Designing an antibody Fv against the replisome organizer

Target, the replisome organizer: MARKRMISPNFWTDEKVGECSVQERLLFMGLISNADDEGYGRANPKLLKSLIFPYDDLRASDLEKWLSHLGGLKMLVLYKYEEQTYYYLPNFLKHQTINKPTETDFPRLETERCSITTVVIQ

Starting Fv, with each chain numbered sequentially: VH: QVQLQQSGPGLVKPSGTLSLTCAVSGASNILDLYFSWVRQSPGRGLEWIGGILGEVLTKYSPSLKSRVTMSVDQPKNQFSLHLTSVTAADTAVYYCARFTDKNSYWGQGTLVTVSS VL: DIQLTQSPSSLSVSVGDRVTITCRASQAINTRLAWYQQKPGKAPKLLLYAASKLQSGVPSRFSGSGSGTDFTLTISSLQPEDFATYYCQHNDLDKFFGGGTKVEIK

Backbone model:
């Protein structure tokens, strides 16, 4: 269930954000707004394109590159479970106030047989 | 099956640094796994110290955050705990552990005594 | 920060008794609660995960219930090997433990 999310003013001056393109910053904002209450989400490029960039003529491969770069900057954790790729926002809860949080439907990072990845696999 | 083997000194002087290492076997890449440190003072309860996931995520218990660091040494298949400015209150059995959604894996435990 | 409060801190009981231990979380944690058993000189042993799911090899006399903030561990008929200390744990990335409940022979 989507909720309104808060963005810290300190996001804009973070050195990691300075290494992001404008598109990657927008993607990251979209990941925040589409994450569940625990900061988890699907890292499916076609899904994310439809949720975050529905009116833009972008390829899934563009989102793959941007997700992988954000992961390399440690702004998110990309991980794989049962042939699906997910993201986790490690600083999500520091910046949110959530009443009656909903439990994630996604595998958590400590789930058996999860593996960290630097790339998104279609 | 992950197995955890602890090492490190059992005696530390007050104001010194407690340092423990946990060797991991049975995993292909320890940077992919979430590991924890837990301690238990004599005759008292379990206290989670913190957790580490490779080089991407570290969480520390708020009560210890100012004095604790953890690290992973992937070439050696080890992860480590450092606790600074120790006092007698830090005397405890220290465990390395891995907690998953369905299982727990524990090191053998190391009694660390803080004594002058 | 999630705090877990266990009750009681100790119990004096006999073999065959029904034992109930409670754990209350300071905030809702859904079903992300584990129960551990610890005997002296040994690492804790996982009994239940996800509040109510029995770990492999754990006898069926152990059961768990609860969701949200209030959780219960029940031993339907205490056996001699069940004298131990029991801990609840919030099983998230933060792995906070409850204060423990010592179950002793009467």
């Amino acid at each position: 269930m989507a909720r309104k999310r808060m963005i810290s003013p300190n996001f804009w001056t973070d050195e990691k954000v300075g290494e992001c393109s404008v598109q990657e910053r927008l993607l990251f904002m979209g990941l925040i707004s589409n994450a569940d209450d625990e900061g988890y989400g699907r890292a499916n490029p076609k899904l994310l394109k439809s949720l975050i960039f529905p009116y833009d003529d972008l390829r899934a491969s563009d989102l793959e590159k941007w997700l992988s770069h954000l992961g390399g900057l440690k702004m998110l954790v990309l991980y794989k479970y049962e042939e699906q790729t997910y993201y986790y926002l490690p600083n999500f809860l520091k910046h949110q106030t959530i009443n009656k949080p909903t439990e994630t439907d996604f595998p958590r990072l400590e789930t058996e047989r999860c593996s960290i990845t630097t790339v998104v696999i279609q | 099956q992950v197995q955890l083997q602890q090492s490190g000194p059992g005696l530390v002087k007050p104001s010194g640094t407690l340092s423990l290492t946990c060797a991991v076997s049975g995993a292909s890449n320890i940077l992919d796994l979430y590991f924890s440190w837990v301690r238990q003072s004599p005759g008292r309860g379990l206290e989670w110290i913190g957790g580490i996931l490779g080089e991407v995520l570290t969480k520390y218990s708020p009560s210890l955050k100012s004095r604790v660091t953890m690290s992973v040494d992937q070439p050696k298949n080890q992860f480590s705990l450092h606790l600074t400015s120790v006092t007698a209150a830090d005397t405890a059995v220290y465990y390395c552990a891995r907690f998953t959604d369905k299982n727990s894996y524990w090191g053998q435990g190391t009694l660390v005594t803080v004594s002058s | 920060d999630i705090q877990l409060t266990q009750s009681p801190s100790s119990l004096s009981v006999s073999v065959g008794d029904r034992v109930t231990i409670t754990c209350r979380a300071s905030q809702a944690i859904n079903t992300r609660l584990a129960w551990y058993q610890q005997k002296p000189g040994k690492a804790p042993k996982l009994l239940l995960y996800a509040a109510s799911k029995l770990q492999s090899g754990v006898p069926s006399r152990f059961s768990g219930s609860g969701s949200g903030t209030d959780f219960t561990l029940t031993i339907s008929s205490l056996q001699p090997e069940d004298f131990a200390t029991y801990y609840c744990q919030h099983n998230d990335l933060d792995k906070f433990f409850g204060g423990g409940t010592k179950v002793e022979i009467k």

All structures and binding changes here are a computational model's predictions, not observations.

Trial 1. After heavy-chain D101E and light-chain N30Y, the binder is expected to bind about as before. Light-chain Asn30 rests against target Glu103; the larger tyrosine also reaches Thr102 and Pro101, hydrogen-bonding to the proline's backbone. Heavy-chain position 101, however, loses its contact with target Thr111. Gain and loss may cancel, and the starting design remains the running best.

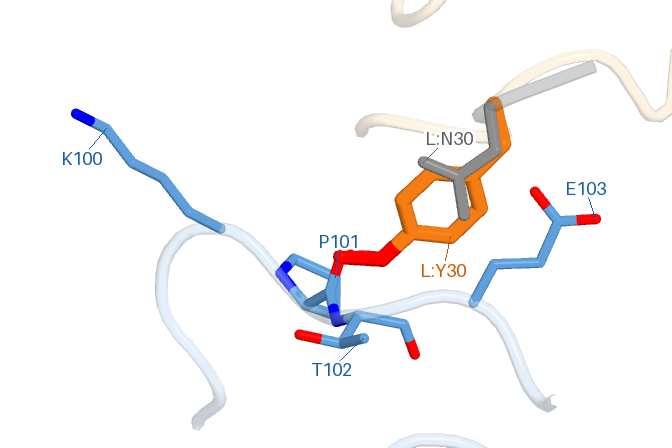
Light-chain N30Y beside target Pro101, Thr102 and Glu103, with the old side chain gray, the new one orange and target residues blue. Only one of the repeated predictions is pictured each time, with dashes for its possible hydrogen bonds; the description keeps to bonds found in a majority of the models.

Trial 2. With light-chain N30V and R32Y, the binder is predicted to hold the target more firmly. In CDR-L1, Arg32 forms a salt bridge with target Glu38 but crowds the like-charged Arg108. Tyr32 hydrogen-bonds to Glu38 and lies against Glu103 and Arg108, plausibly keeping a polar link without the repulsion. Val30 adds packing on target Glu38 and Pro101, and heavy-chain Asp32 moves from target Ser115 to Thr118. Both substitutions enter the running best.

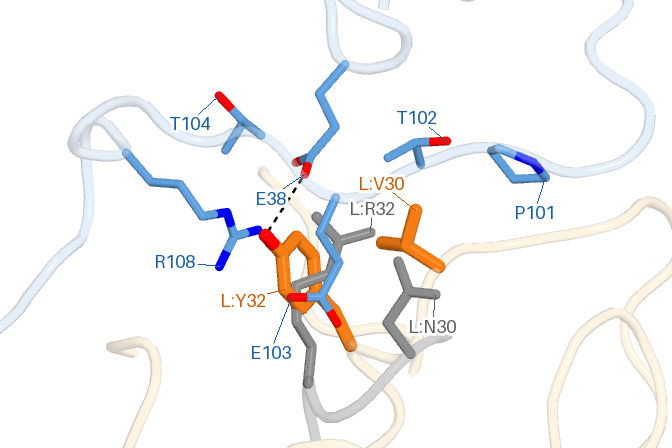
Light-chain R32Y and N30V near target Glu38, Pro101, Glu103 and Arg108.

Trial 3. Our model estimates that heavy-chain E55F, V56L, L57A and Y105F greatly diminish binding. It cannot place this variant reliably, so only the old contacts guide us. Glu55 grazes target Lys74, Val56 rests on Thr118, and Leu57 covers Val77 and Pro90, which alanine may be too short to do. Phenylalanine lacks the hydroxyl that links heavy-chain Tyr105 to target Glu112. The running best stands.

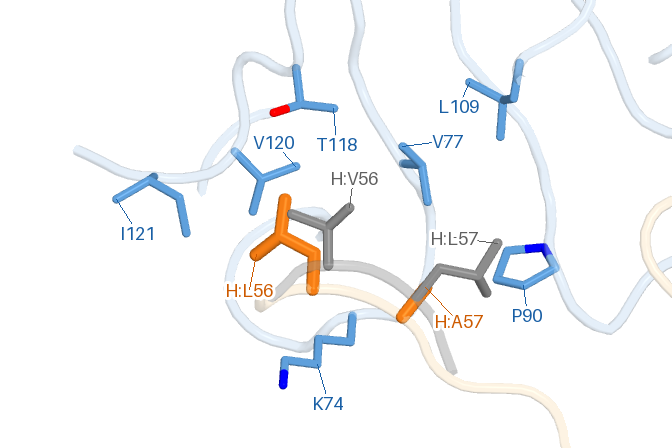
Heavy-chain V56L and L57A, laid onto the earlier pose, near target Val77, Pro90 and Thr118.

Trial 4. After heavy-chain V56D, K59M and F99N and light-chain L93Y, the binder is predicted to bind far more loosely, and its position is uncertain. Aspartate brings charge to valine's contact with target Thr118, while methionine cannot repeat lysine's hydrogen bond to the Pro90 backbone. The set also replaces light-chain Leu93, which meets target Tyr88 and Glu110, and heavy-chain Phe99, which brushes Glu110. Any could contribute, and none is kept.

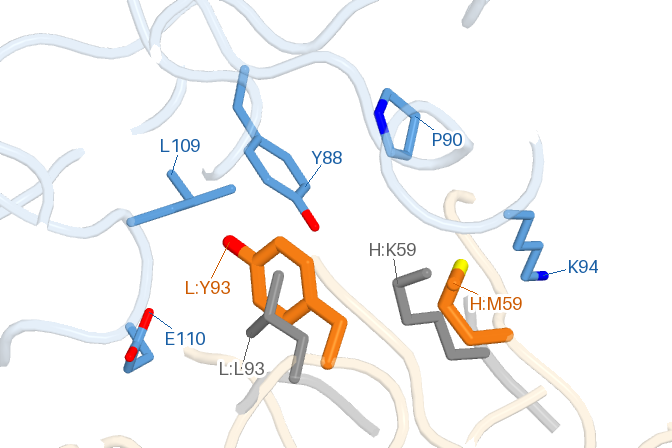
Light-chain L93Y and heavy-chain K59M near target Tyr88, Pro90 and Glu110.

Trial 5. With heavy-chain D32N and L57V, the modelled binder holds the target much less firmly. In CDR-H1, Asp32 hydrogen-bonds to both side chain and backbone of target Thr118; neutral asparagine bonds to the Ile116 backbone instead. The shorter Val57 leaves target Pro90 and scarcely reaches Val77, and heavy-chain Asp101 loses a bond to the Glu112 backbone. Lost charge or thinner packing may be responsible. Both are discarded.

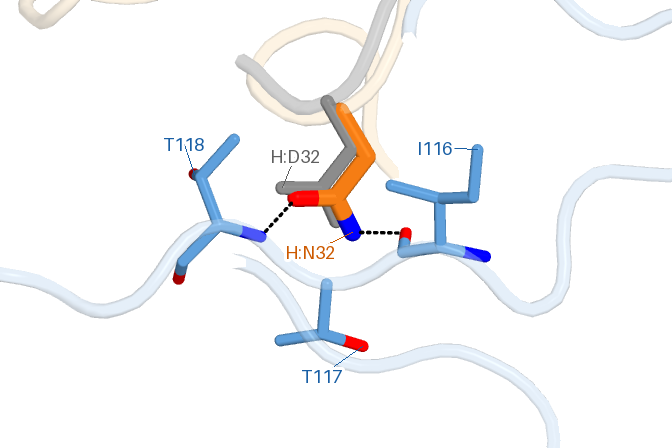
Heavy-chain D32N beside target Ile116, Thr117 and Thr118.

Trial 6. Our model estimates that heavy-chain E55M and T100R sharply diminish binding. Glu55 has little contact to lose, but Thr100 in CDR-H3 sits against target Glu112 and hydrogen-bonds to it. Arginine suits that acid in charge yet may be too long for the space. With no dependable structure for the variant, this remains a guess. The running best is unchanged.

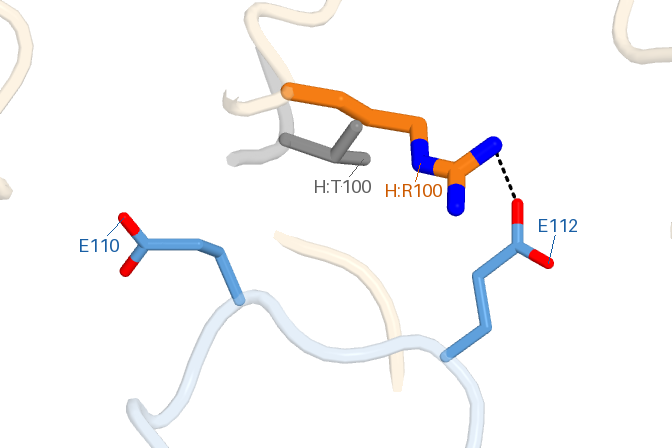
Heavy-chain T100R near target Glu110 and Glu112.

Trial 7. After heavy-chain E55N and T58D and light-chain V30Y and D92S, the binder is predicted to bind tighter. Serine removes a negative charge near target Glu110, plausibly easing repulsion. Light-chain Tyr30 gives up target Glu38 but gains packing and a backbone hydrogen bond at Thr102. Heavy-chain Asn55 settles on target Val120, while position 58 has no lasting contact before or after. Heavy-chain Asp32 shifts to target Ser115 and the Ile116 backbone. The substitutions share the credit and form the new running best.

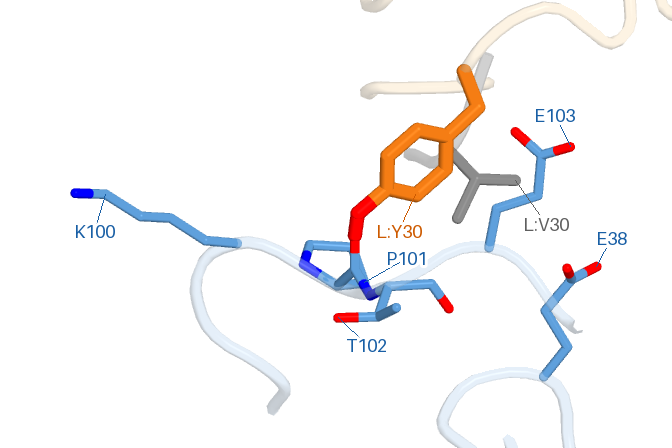
Light-chain V30Y near target Glu38, Pro101, Thr102 and Glu103.

Trial 8. With heavy-chain D32H and light-chain L93M, the binder is expected to hold the target far less firmly. Histidine keeps the bond to the target's Ile116 backbone but loses Ser115. Methionine in CDR-L3 retains target Leu109 while trading Tyr88 for Glu110. Heavy-chain Leu53 and Leu57 also come off target Leu109 and Tyr88, respectively, so weaker hydrophobic packing is a plausible cause. Neither substitution is kept.

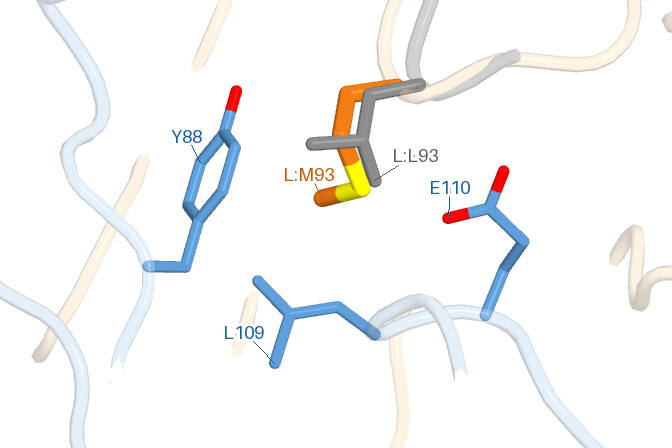
Light-chain L93M near target Tyr88, Leu109 and Glu110.

Trial 9. Our model estimates that heavy-chain F35L and light-chain Y30T boost binding. Threonine surrenders tyrosine's contacts with target Thr102, but stays against Pro101 and hydrogen-bonds to Glu103. Neighboring light-chain Thr31 now bonds to Glu103 too, suggesting that small hydroxyl side chains suit this acid. Heavy-chain position 35 has no stable target contact either way, though adjacent Tyr34 now meets target Glu110. Heavy-chain Thr100 loses its hydrogen bond to target Glu112. Both substitutions join the running best.

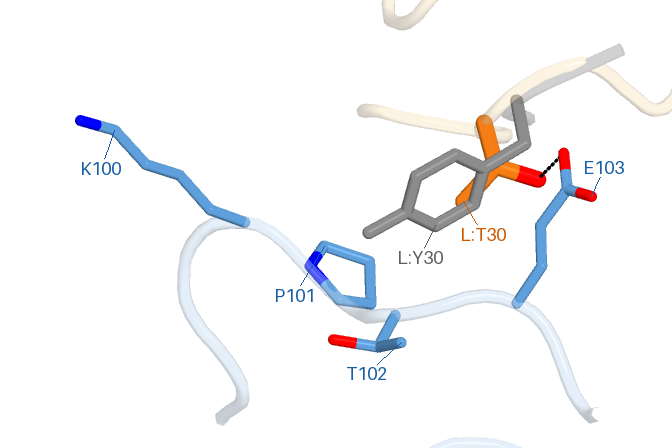
Light-chain Y30T beside target Pro101, Thr102 and Glu103.

Trial 10. After heavy-chain K59N and light-chain L93W, the binder is predicted to bind more loosely. Tryptophan keeps leucine's packing on target Tyr88 and Leu109 and adds a hydrogen bond to Tyr88. Asparagine loses only a glancing contact with target Pro90. Heavy-chain Tyr34 leaves target Glu110, but Leu57 gains Val77 and Pro90, so the contacts do not clearly explain the decline. The running best stands.

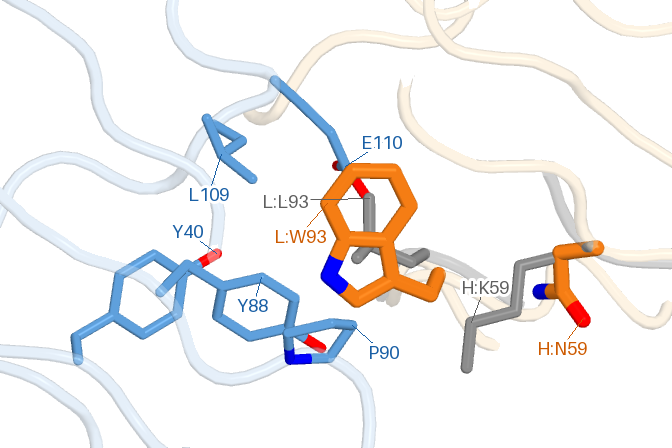
Light-chain L93W and heavy-chain K59N near target Tyr88, Pro90 and Leu109.

Trial 11. With light-chain T30Y and S92Y, the binder is predicted to hold the target much less firmly. It shifts on the target, and Tyr30 loses threonine's Pro101 contact and Glu103 hydrogen bond. Tyr92 only skims target Glu38 and Arg108, while light-chain Asn91 loses its backbone bond to Arg108. Since Tyr30 is accommodated in trials 1 and 7, bulk at position 92, alone or in combination, is the likelier problem. Both are dropped.

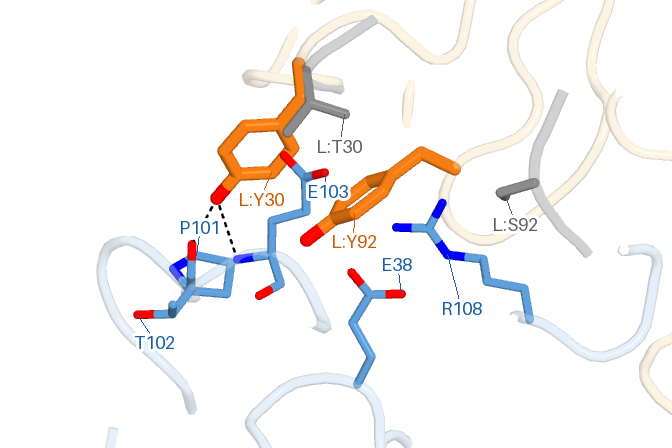
Light-chain T30Y and S92Y near target Glu38, Glu103 and Arg108, with the old binder laid onto the new pose.

Trial 12. Our model estimates that heavy-chain Y34D and Y105D greatly diminish binding. Tyr34 lies against target Glu110, and Tyr105 hydrogen-bonds to Glu112. No trustworthy placement emerges for the variant, but short acidic side chains would presumably forfeit these contacts and repel the glutamates. The tyrosines stay.

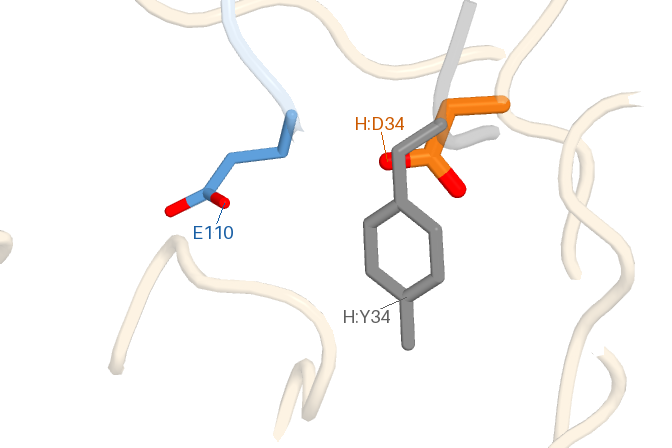
Heavy-chain Y34D near target Glu110.

Trial 13. After heavy-chain L57I and light-chain Y32L, the binder is expected to bind far more loosely. Leucine cannot make tyrosine's hydrogen bond to target Glu38; the binder moves, and Leu32 meets Tyr81 and Pro107 instead of Glu38, Glu103 and Arg108. Heavy-chain Ile57 leaves target Tyr88 and just brushes Arg42. Either the missing polar ring or isoleucine's different branching could unsettle the fit. Neither is carried forward.

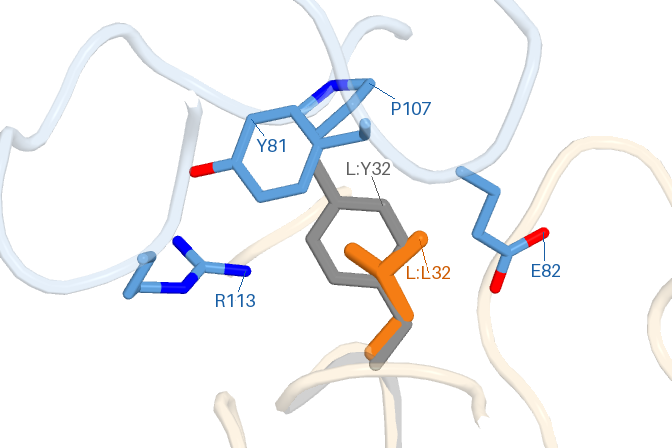
Light-chain Y32L near target Tyr81 and Pro107, with the old binder laid onto the new pose.

Trial 14. With heavy-chain N55F, V56Y and N103H and light-chain N91Y, the modelled binder holds the target less firmly. His103 and Tyr91 preserve the hydrogen bonds to target Glu112 and Arg108, respectively. In CDR-H2, however, Phe55 makes only faint contact with target Val120, and Tyr56 keeps Ile116, Thr118 and Val120 but loses Val77. The rings may fit this patch poorly. Light-chain Thr30 also loses its bond to target Glu103. The running best stands.

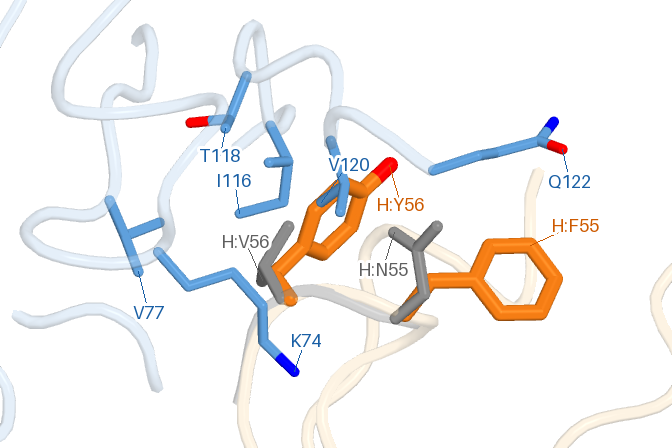
Heavy-chain V56Y and N55F near target Val77, Ile116, Thr118 and Val120.

Trial 15. Our model estimates that heavy-chain L57T and Y105N sharply diminish binding. The smaller, more polar Thr57 contacts target Val77 instead of Tyr88. Asn105 loses the hydrogen bond to target Glu112, probably for lack of reach. Heavy-chain Thr100 also leaves Glu112, and Asn55 and Val56 come away from target Val120. Both substitutions are discarded.

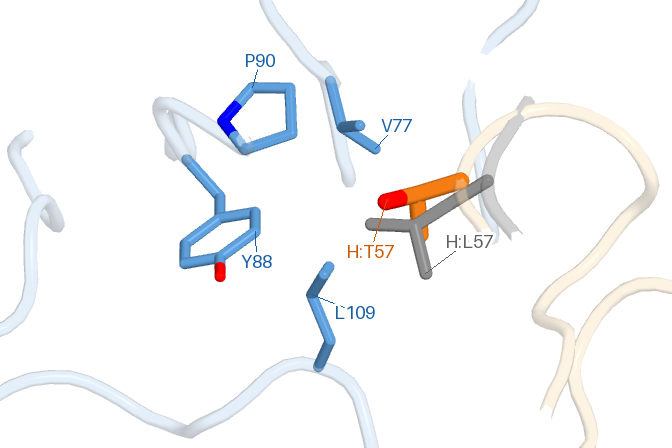
Heavy-chain L57T near target Val77, Tyr88 and Pro90.

Trial 16. After heavy-chain D32A and light-chain Y32F, the binder is predicted to bind far more loosely. Alanine loses aspartate's contact with target Ser115 and its bond to the Ile116 backbone. Phenylalanine, lacking the hydroxyl, keeps target Arg108 but loses Glu38 and Glu103. Light-chain Thr30 and Asn91 also lose their hydrogen bonds. Either missing polar group could matter, and neither substitution is kept.

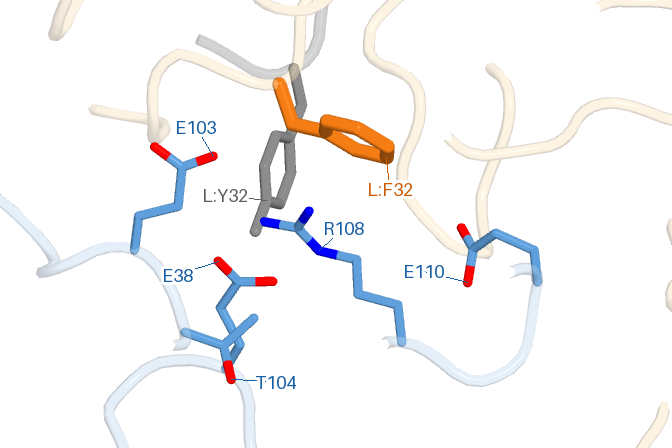
Light-chain Y32F near target Glu38, Glu103 and Arg108.

The overall best design comes from trial 9. It carries heavy-chain F35L, E55N and T58D and light-chain N30T, R32Y and D92S, and is predicted to bind far better than the start, with a confidently modelled interface.

Final sequence: VH: QVQLQQSGPGLVKPSGTLSLTCAVSGASNILDLYLSWVRQSPGRGLEWIGGILGNVLDKYSPSLKSRVTMSVDQPKNQFSLHLTSVTAADTAVYYCARFTDKNSYWGQGTLVTVSS VL: DIQLTQSPSSLSVSVGDRVTITCRASQAITTYLAWYQQKPGKAPKLLLYAASKLQSGVPSRFSGSGSGTDFTLTISSLQPEDFATYYCQHNSLDKFFGGGTKVEIK

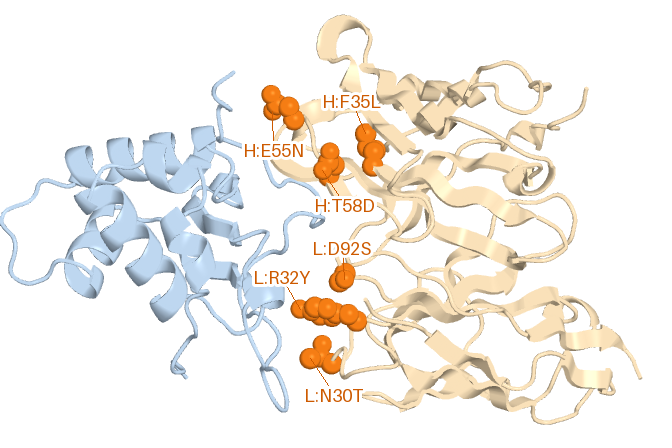
The final complex, with the target pale blue, the binder pale orange and side chains that differ from the start as orange spheres.

What does this target want? Substitutions always come in groups here, so preferences at single positions are inferences. The predictions favor neutral hydrogen-bonding groups against its acids: light-chain Tyr32 at Glu38, light-chain Thr30 and Thr31 at Glu103, and heavy-chain Asn103 and Tyr105 at Glu112, with small Thr100 alongside. Target Glu110 takes a salt bridge from light-chain Lys95 and packing from heavy-chain Tyr34, with a small neutral residue nearby at light-chain position 92.

The predictions also favor aliphatic side chains, namely heavy-chain Leu53, Val56 and Leu57 and light-chain Leu93, against target Val77, Tyr88, Leu109, Ile116 and Val120, and an aspartate at heavy-chain position 32 beside target Ser115 and Ile116. They argue against placing like charges near target Arg108, Glu110 or Glu112, removing the hydroxyl from light-chain Tyr32 or heavy-chain Tyr105, shrinking or reshaping heavy-chain Leu57, and putting large rings at heavy-chain positions 55 and 56 or light-chain positions 92 and 93.